# Shaping a minibinder against a YqaJ recombinase domain

Our target is the YqaJ viral recombinase domain-containing protein from Comamonas serinivorans, or possibly one domain of it. The site is largely helical, edged by strands and loops, and mixes hydrophobic, polar and charged side chains.

The target sequence: MARPRLKSEILSEGAKAFCREIAGQIAYGYQPSVTSKYLEKGLALEDEAIALYNHVFFTDLAKNTARRENTWLSGECDLYDGQRIRDIKTAWSLATFPKTSDDVHCTEYEWQMRAYMQLWDCDEAEVCYCLLDTPDDLIGHEDEAMHIVSEIPAHMRITSKLYRRDPQLERLMVEKIEAGWECIARELKQIEADHPA

Our starting minibinder, 91 residues long: MISFSPSSDSSSEDKSVIAFALAMLLSIDEEEDEEAEEYIIKLGSLLYAALRNGEDISALFDAKSDLLDDFRKTGDSSPIEDFLDSISRSR

Predicted structure:
Amino acid sequence: MARPRLKSEILSEGAKAFCREIAGQIAYGYQPSVTSKYLEKGLALEDEAIALYNHVFFTDLAKNTARRENTWLSGECDLYDGQRIRDIKTAWSLATFPKTSDDVHCTEYEWQMRAYMQLWDCDEAEVCYCLLDTPDDLIGHEDEAMHIVSEIPAHMRITSKLYRRDPQLERLMVEKIEAGWECIARELKQIEADHPA
Amino acid sequence: MISFSPSSDSSSEDKSVIAFALAMLLSIDEEEDEEAEEYIIKLGSLLYAALRNGEDISALFDAKSDLLDDFRKTGDSSPIEDFLDSISRSR
Repeated sequence: MARPRLKSEILSEGAKAFCREIAGQIAYGYQPSVTSKYLEKGLALEDEAIALYNHVFFTDLAKNTARRENTWLSGECDLYDGQRIRDIKTAWSLATFPKTSDDVHCTEYEWQMRAYMQLWDCDEAEVCYCLLDTPDDLIGHEDEAMHIVSEIPAHMRITSKLYRRDPQLERLMVEKIEAGWECIARELKQIEADHPA
Repeated sequence: MISFSPSSDSSSEDKSVIAFALAMLLSIDEEEDEEAEEYIIKLGSLLYAALRNGEDISALFDAKSDLLDDFRKTGDSSPIEDFLDSISRSR
């Protein structure tokens, strides 16, 4: 059952719960150590994914290293050619690889792309899923047919979704950023008040 | 006493933290599946801590999003639970 958002509320109850979790982490200092086979494939194959994209689309894009910021946002996009932001994803397997542009859509990626479009003052952003062979040591017990995919033609191993800039969504984005920060700050003050020195 | 106020200089790390939180807030607001929403909150919470420690979380964010999308399509929570176990070493 989805948690309802009150008509006048900028943040849903779930979003407020997330802000409370963030405030708790700030106050108490959590430090996770992270490793995952899904992460390892993406890190290991980033250059190969960019090369696949360049091959299929006849581009010569290189990884962007510039970071930009404004009042609300800071970030570093994967690829930027002066006209379009591109974010390169490596699919885990053939089974998880999106087959159509609509299958690429993900709420998290859409808002990430809209943040990048604002930061780069860029009208277009593209999320690109690349399908590549999984390194043997990461396949584990999974079906090799889902992980050894290089016999599939290159043009069928990229699926992408294009997002176009929308000023109304950007205003909503800024409103939620400000509300989220205020929510975190309120929770931090409450934690401090409940634990006086 | 832990300082709860962000720097007035608004470092790039502080703004990256806010941009990450925004992506998670918007995703939570649009999520209709309560179980997926709880996963979004748990994953975002752990990734935020990694970001605060100066880790590059871009690949973690992508892996999290792929795992959530797969869960939404299949209903199988095992890959997400395995991922959560792998990133919760400081708990």

Every structure and binding outcome here comes from a model, and none has been measured. We compare each mutant with the working design, the best one so far. Mutations are always in the binder.

## Leu26 to Arg

Changing Leu26 to Arg is predicted to diminish binding. In the binder's first helix, the leucine rests against the target's Trp111 and Lys176, and the mutant has no reliable docked structure. A positive charge probably sits poorly beside that lysine. We keep leucine.

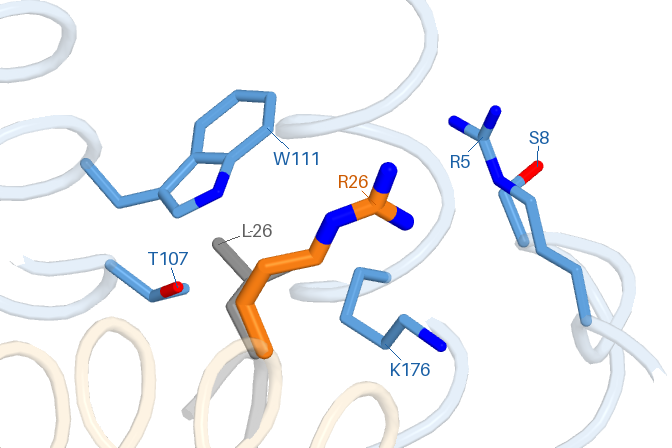
Leu26 to Arg near Trp111 and Lys176, with the old side chain gray, the new one orange and target residues blue. Here and below, any dashes link polar atoms that lie close in one sampled model; the description keeps to bonds found in a majority of the models.

## Glu32 to Asp

Glu32 to Asp leaves predicted binding about the same. Neither acid makes lasting contact with the target from this loop, and glutamate stays.

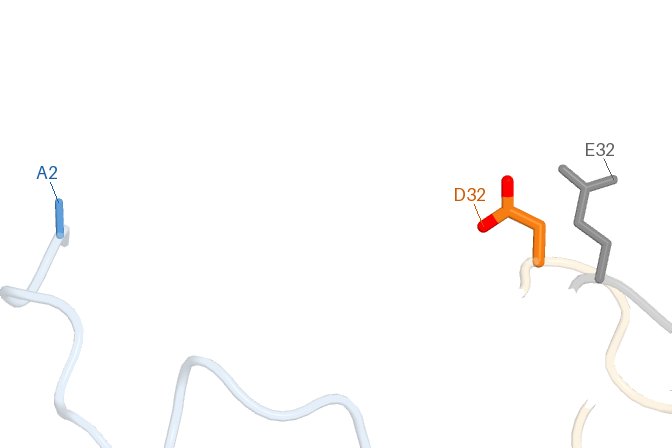
Glu32 to Asp, with the target's Ala2.

## Phe20 to Glu and Leu25 to Phe

Together, Phe20 to Glu and Leu25 to Phe are predicted to boost binding greatly. Both lie in the first helix. Phe20 has no stable partner, whereas glutamate hydrogen-bonds to the target's Gln112 and Tyr116. Leu25 touches the target's Ala15, Phe18 and Cys19; the larger ring keeps these and reaches Leu11, Lys176 and Gly180. The binder's Val17 also gains backbone hydrogen bonds to the target's Trp72 and Ser74.

New polar bonds and a better-filled pocket could both help, and we cannot divide the credit. This becomes the working design.

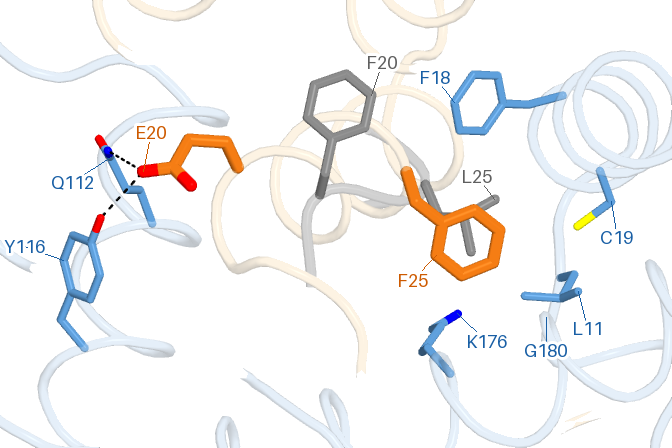
Phe20 to Glu and Leu25 to Phe, with target residues including Phe18, Gln112, Tyr116 and Lys176.

## Ser7 to Val

With Ser7 to Val, predicted binding hardly moves. This loop position has no consistent target contact with either side chain, so we leave it as serine.

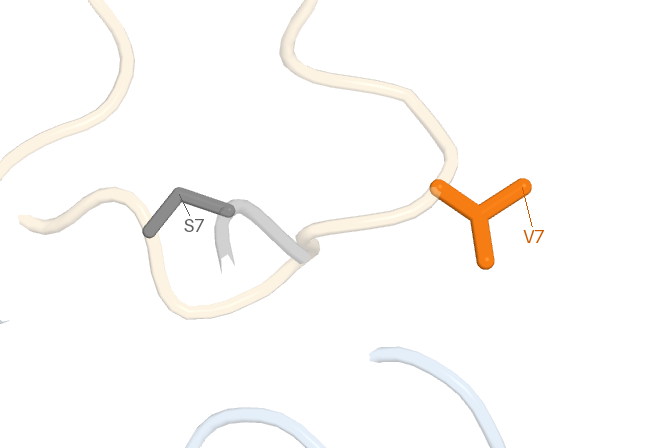
Ser7 to Val, with the old binder overlaid on the new pose and no target residue near enough to draw.

## Glu20 to His and Asp69 to Tyr

The combination of Glu20 to His and Asp69 to Tyr is predicted to diminish binding. Histidine keeps the hydrogen bond to the target's Gln112 but loses the one to Tyr116, and the backbone bonds of the binder's Val17 disappear. In the third helix, Tyr69 trades aspartate's contact with the target's Cys106 for Pro98 and Asp103. The losses may outweigh that gain, though either mutation could be responsible. Neither is kept.

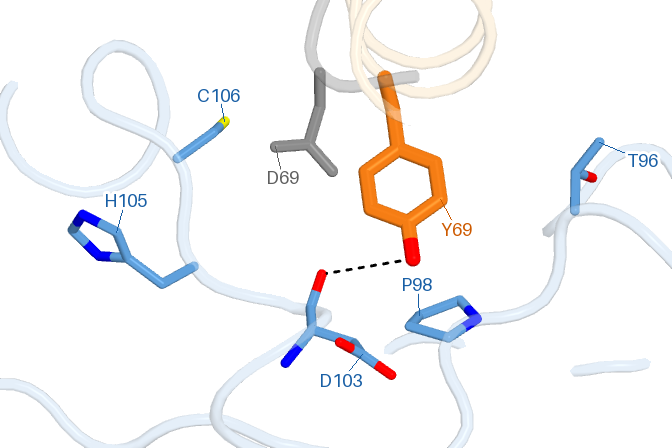
Asp69 to Tyr, near the target's Pro98, Asp103 and Cys106.

## Ser65 to Met

Ser65 to Met makes little difference to predicted binding. This third-helix serine touches the target's Tyr109, and methionine adds Glu108. Small gains and losses elsewhere may cancel out, and serine remains.

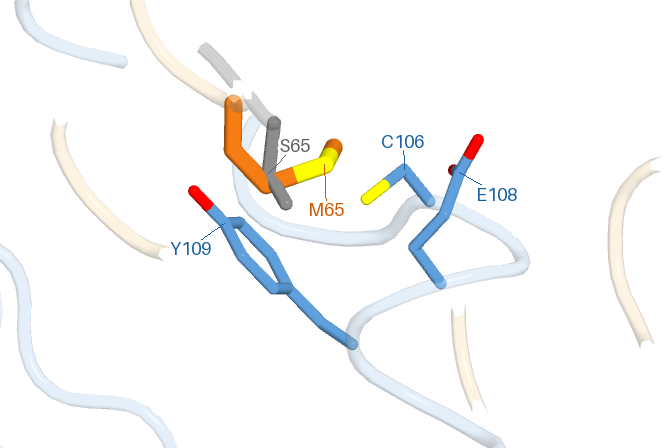
Ser65 to Met, beside the target's Glu108 and Tyr109.

## Ala19 to Val

Replacing Ala19 with Val is predicted to boost binding. Both residues make a backbone hydrogen bond from the first helix to the target's Ser74. Alanine's side chain meets only Tyr116 on the target, while valine also reaches Gln112 and Ala115. Its extra methyl groups apparently fill spare room, and we carry it forward.

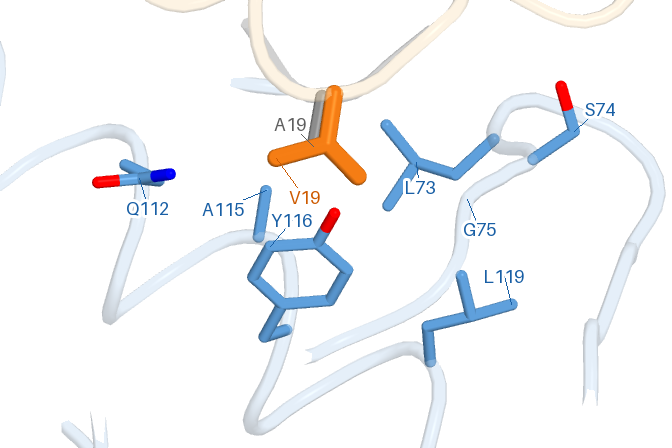
Ala19 to Val, among the target's Ser74, Gln112, Ala115 and Tyr116.

## Arg72 to Gln

Arg72 to Gln is predicted to diminish binding. The arginine, in the third helix, forms a salt bridge with the target's Glu108, while neutral glutamine finds no regular partner. The binder's Lys64 picks up a bridge to that glutamate, but seemingly cannot compensate. Arginine stays.

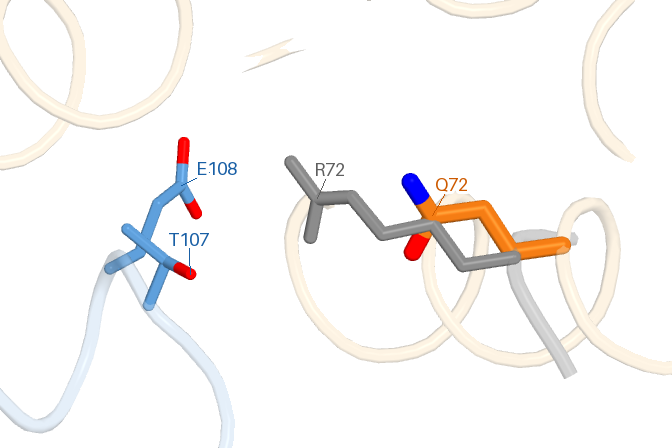
Arg72 to Gln, with the target's Thr107 and Glu108.

## Ser16 to Met and Ile28 to His

Pairing Ser16 to Met with Ile28 to His is predicted to diminish binding sharply. The loop serine hydrogen-bonds to the target's Glu69 and touches Leu73, while the first-helix isoleucine lies against the target's Gly14 and Phe18. The mutant cannot be placed with confidence. Losing a hydroxyl could hurt, as could putting a polar ring on a hydrophobic patch. We drop both.

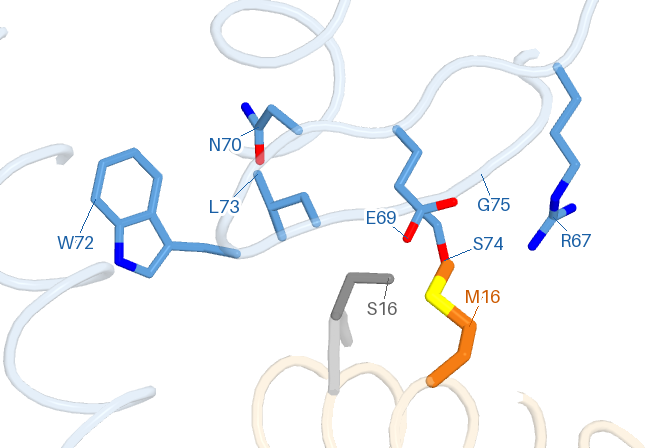
Ser16 to Met near the target's Glu69 and Leu73, with the mutant overlaid on the earlier pose.

## Asp62 to Pro

On its own, Asp62 to Pro is predicted to diminish binding severely. Although close to the target's like-charged Asp87, this aspartate makes a salt bridge to Lys89 and a backbone hydrogen bond to Tyr109. No trustworthy pose emerges with proline, which lacks both the charge and a backbone NH and may distort the third helix. Aspartate is retained.

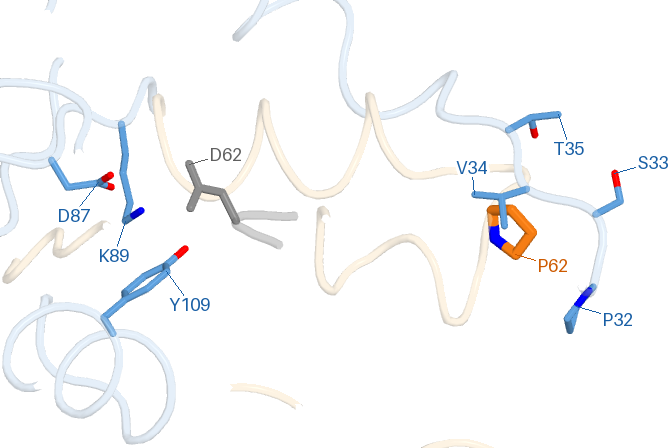
Asp62 to Pro near the target's Asp87, Lys89 and Tyr109, with the mutant overlaid on the earlier pose.

## Arg52 to Lys

Swapping Arg52 for Lys is predicted to diminish binding. From the second helix, arginine only grazes the target's Gln25, Ile26 and Gly29 through Gln31, whereas lysine settles against Gln31. The charge is unchanged, and the contacts don't explain the decline. We stay with arginine.

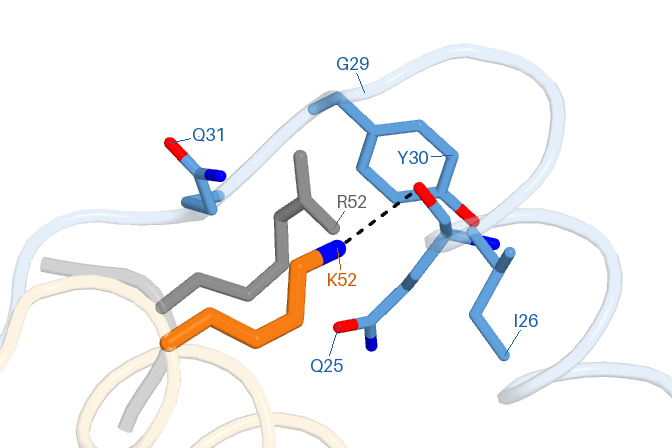
Arg52 to Lys, with the target's Gln25, Ile26, Tyr30 and Gln31.

## Asp66 to Glu

Predicted binding holds roughly steady with Asp66 to Glu. This third-helix aspartate hydrogen-bonds to the target's Tyr109 and Tyr129, and the longer glutamate bonds to Thr96 instead. It looks like an even trade, so aspartate stays.

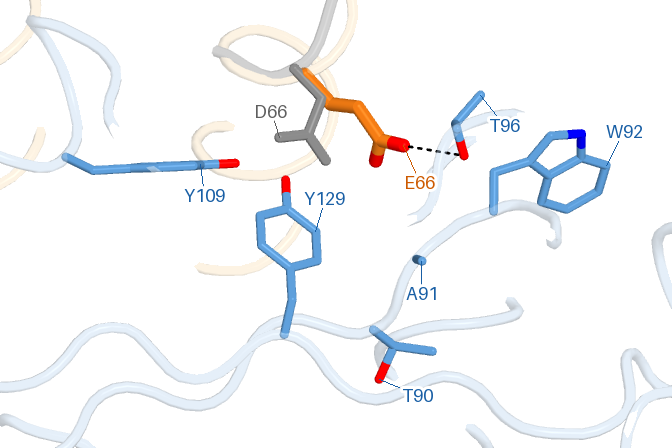
Asp66 to Glu, near the target's Thr96, Tyr109 and Tyr129.

## Tyr48 to Met

Tyr48 to Met is about neutral for predicted binding. The second-helix tyrosine lies across the target's Ile22, Gln25 and Ile26, while methionine turns to Phe18. Either seems to find adequate hydrophobic surface, and we keep tyrosine.

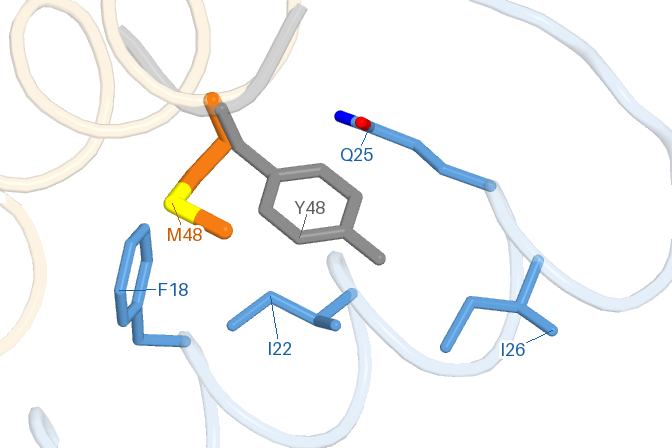
Tyr48 to Met, with the target's Phe18, Ile22, Gln25 and Ile26.

## Ala23 to Arg and Asp29 to Ser

Made together in the first helix, Ala23 to Arg and Asp29 to Ser are predicted to diminish binding greatly. Alanine nestles against the target's Glu108, Trp111 and Gln112. Aspartate forms salt bridges with the target's Arg5 and Lys176 and hydrogen-bonds to Ser12. The mutant yields no dependable complex. Arginine may be too bulky, serine forfeits the salt bridges, and either might suffice. Both are discarded.

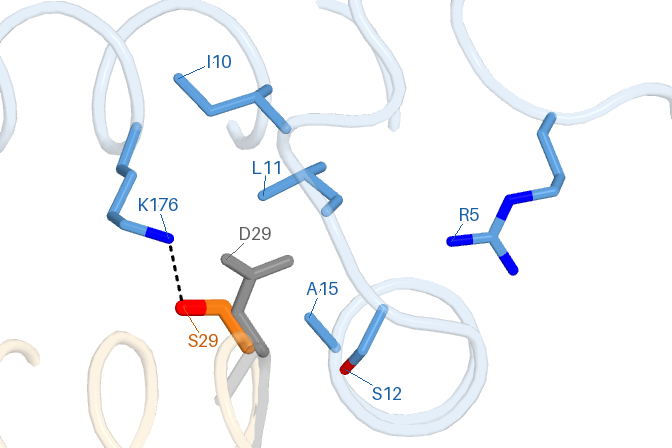
Asp29 to Ser, among the target's Arg5, Ser12 and Lys176.

## Arg89 to Tyr

Turning Arg89 into Tyr is predicted to boost binding. In the binder's C-terminal strand, arginine has no persistent contact, but tyrosine lies against the target's Tyr30 and Pro32. Aromatic rings pair well with proline and with each other, which plausibly explains the gain. The binder's Leu46 also gains contact with the target's Ser33 and Val34. Tyrosine joins the working design.

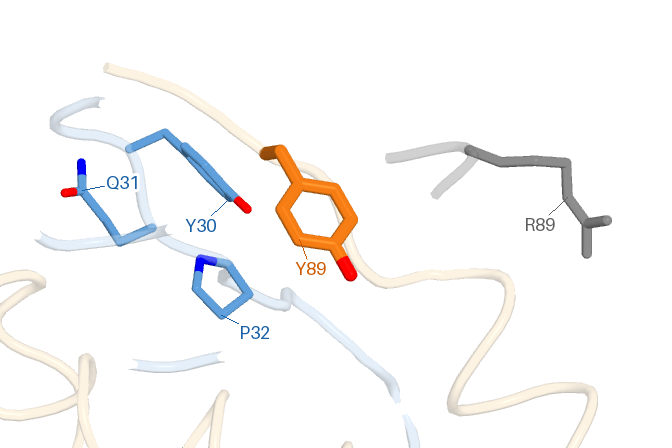
Arg89 to Tyr beside the target's Tyr30 and Pro32, with the old binder overlaid on the new pose.

## Ser27 to Ala

Ser27 to Ala leaves predicted binding essentially unchanged. Alanine keeps this first-helix position's contact with the target's Thr107 and Glu108 but gives up the hydrogen bond to Glu108, suggesting that bond adds little. Serine stays.

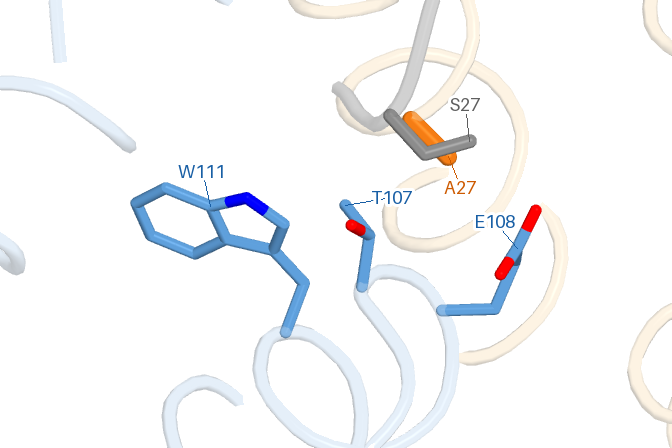
Ser27 to Ala, with the target's Thr107, Glu108 and Trp111.

## Val19 to Ala and Glu20 to Phe

Restoring the starting residues, with Val19 to Ala and Glu20 to Phe, is predicted to diminish binding steeply. The pose shifts. Alanine loses valine's hold on the target's Ser74, Gln112, Ala115 and Tyr116, and phenylalanine merely brushes Gln112 and Tyr116, where glutamate makes hydrogen bonds. The binder's Val17 loses its backbone pairing too. We have already seen valine outperform alanine, but glutamate's own share remains uncertain. Neither mutation is kept.

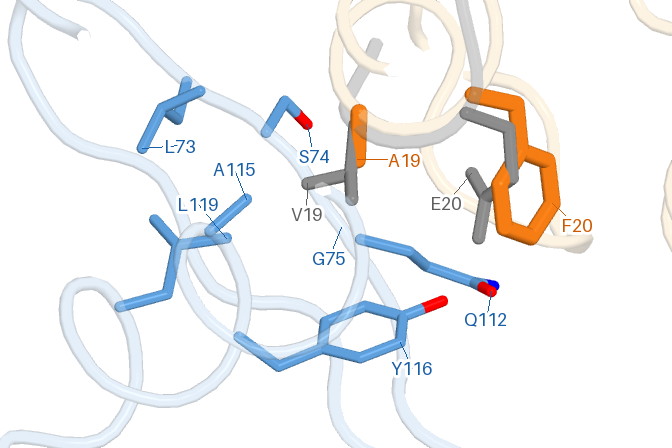
Val19 to Ala and Glu20 to Phe, near the target's Ser74, Gln112, Ala115 and Tyr116.

## What this target wants

The best design carries Val19, Glu20, Phe25 and Tyr89. It has a confidently modelled interface and is predicted to bind far better than the start.

Its sequence: MISFSPSSDSSSEDKSVIVEALAMFLSIDEEEDEEAEEYIIKLGSLLYAALRNGEDISALFDAKSDLLDDFRKTGDSSPIEDFLDSISYSR

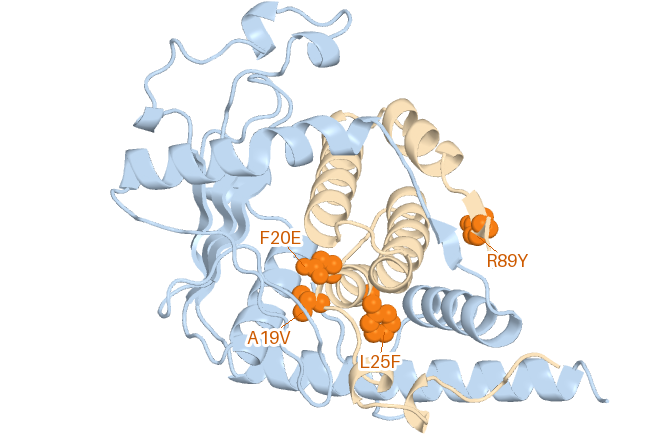
The final complex, with the target pale blue, the binder pale orange and side chains that differ from the start as orange spheres.

The predictions favor an interface centered on the binder's first helix, with valine at 19 against the target's Ala115 and Tyr116, and leucine at 26 against its Trp111. From mutations made only in pairs, they more tentatively favor a hydrogen-bonding acid at binder position 20, a small residue at 23, an aromatic at 25, a hydrophobe at 28 and an acid at 29, with serine at 16 in the preceding loop.

Beyond that helix, they favor the binder's Asp62 facing the target's Lys89, its Arg72 facing the target's Glu108, and an aromatic at 89 on the target's Tyr30 and Pro32. Arginine is preferred to lysine at 52, for unclear reasons. Binder positions 7, 27, 32, 48, 65 and 66 tolerate the substitutions tried.

What the predictions advise against is putting a positive charge at 26, placing proline at 62, neutralizing 72, or giving up the side chains at 19 and 20 together.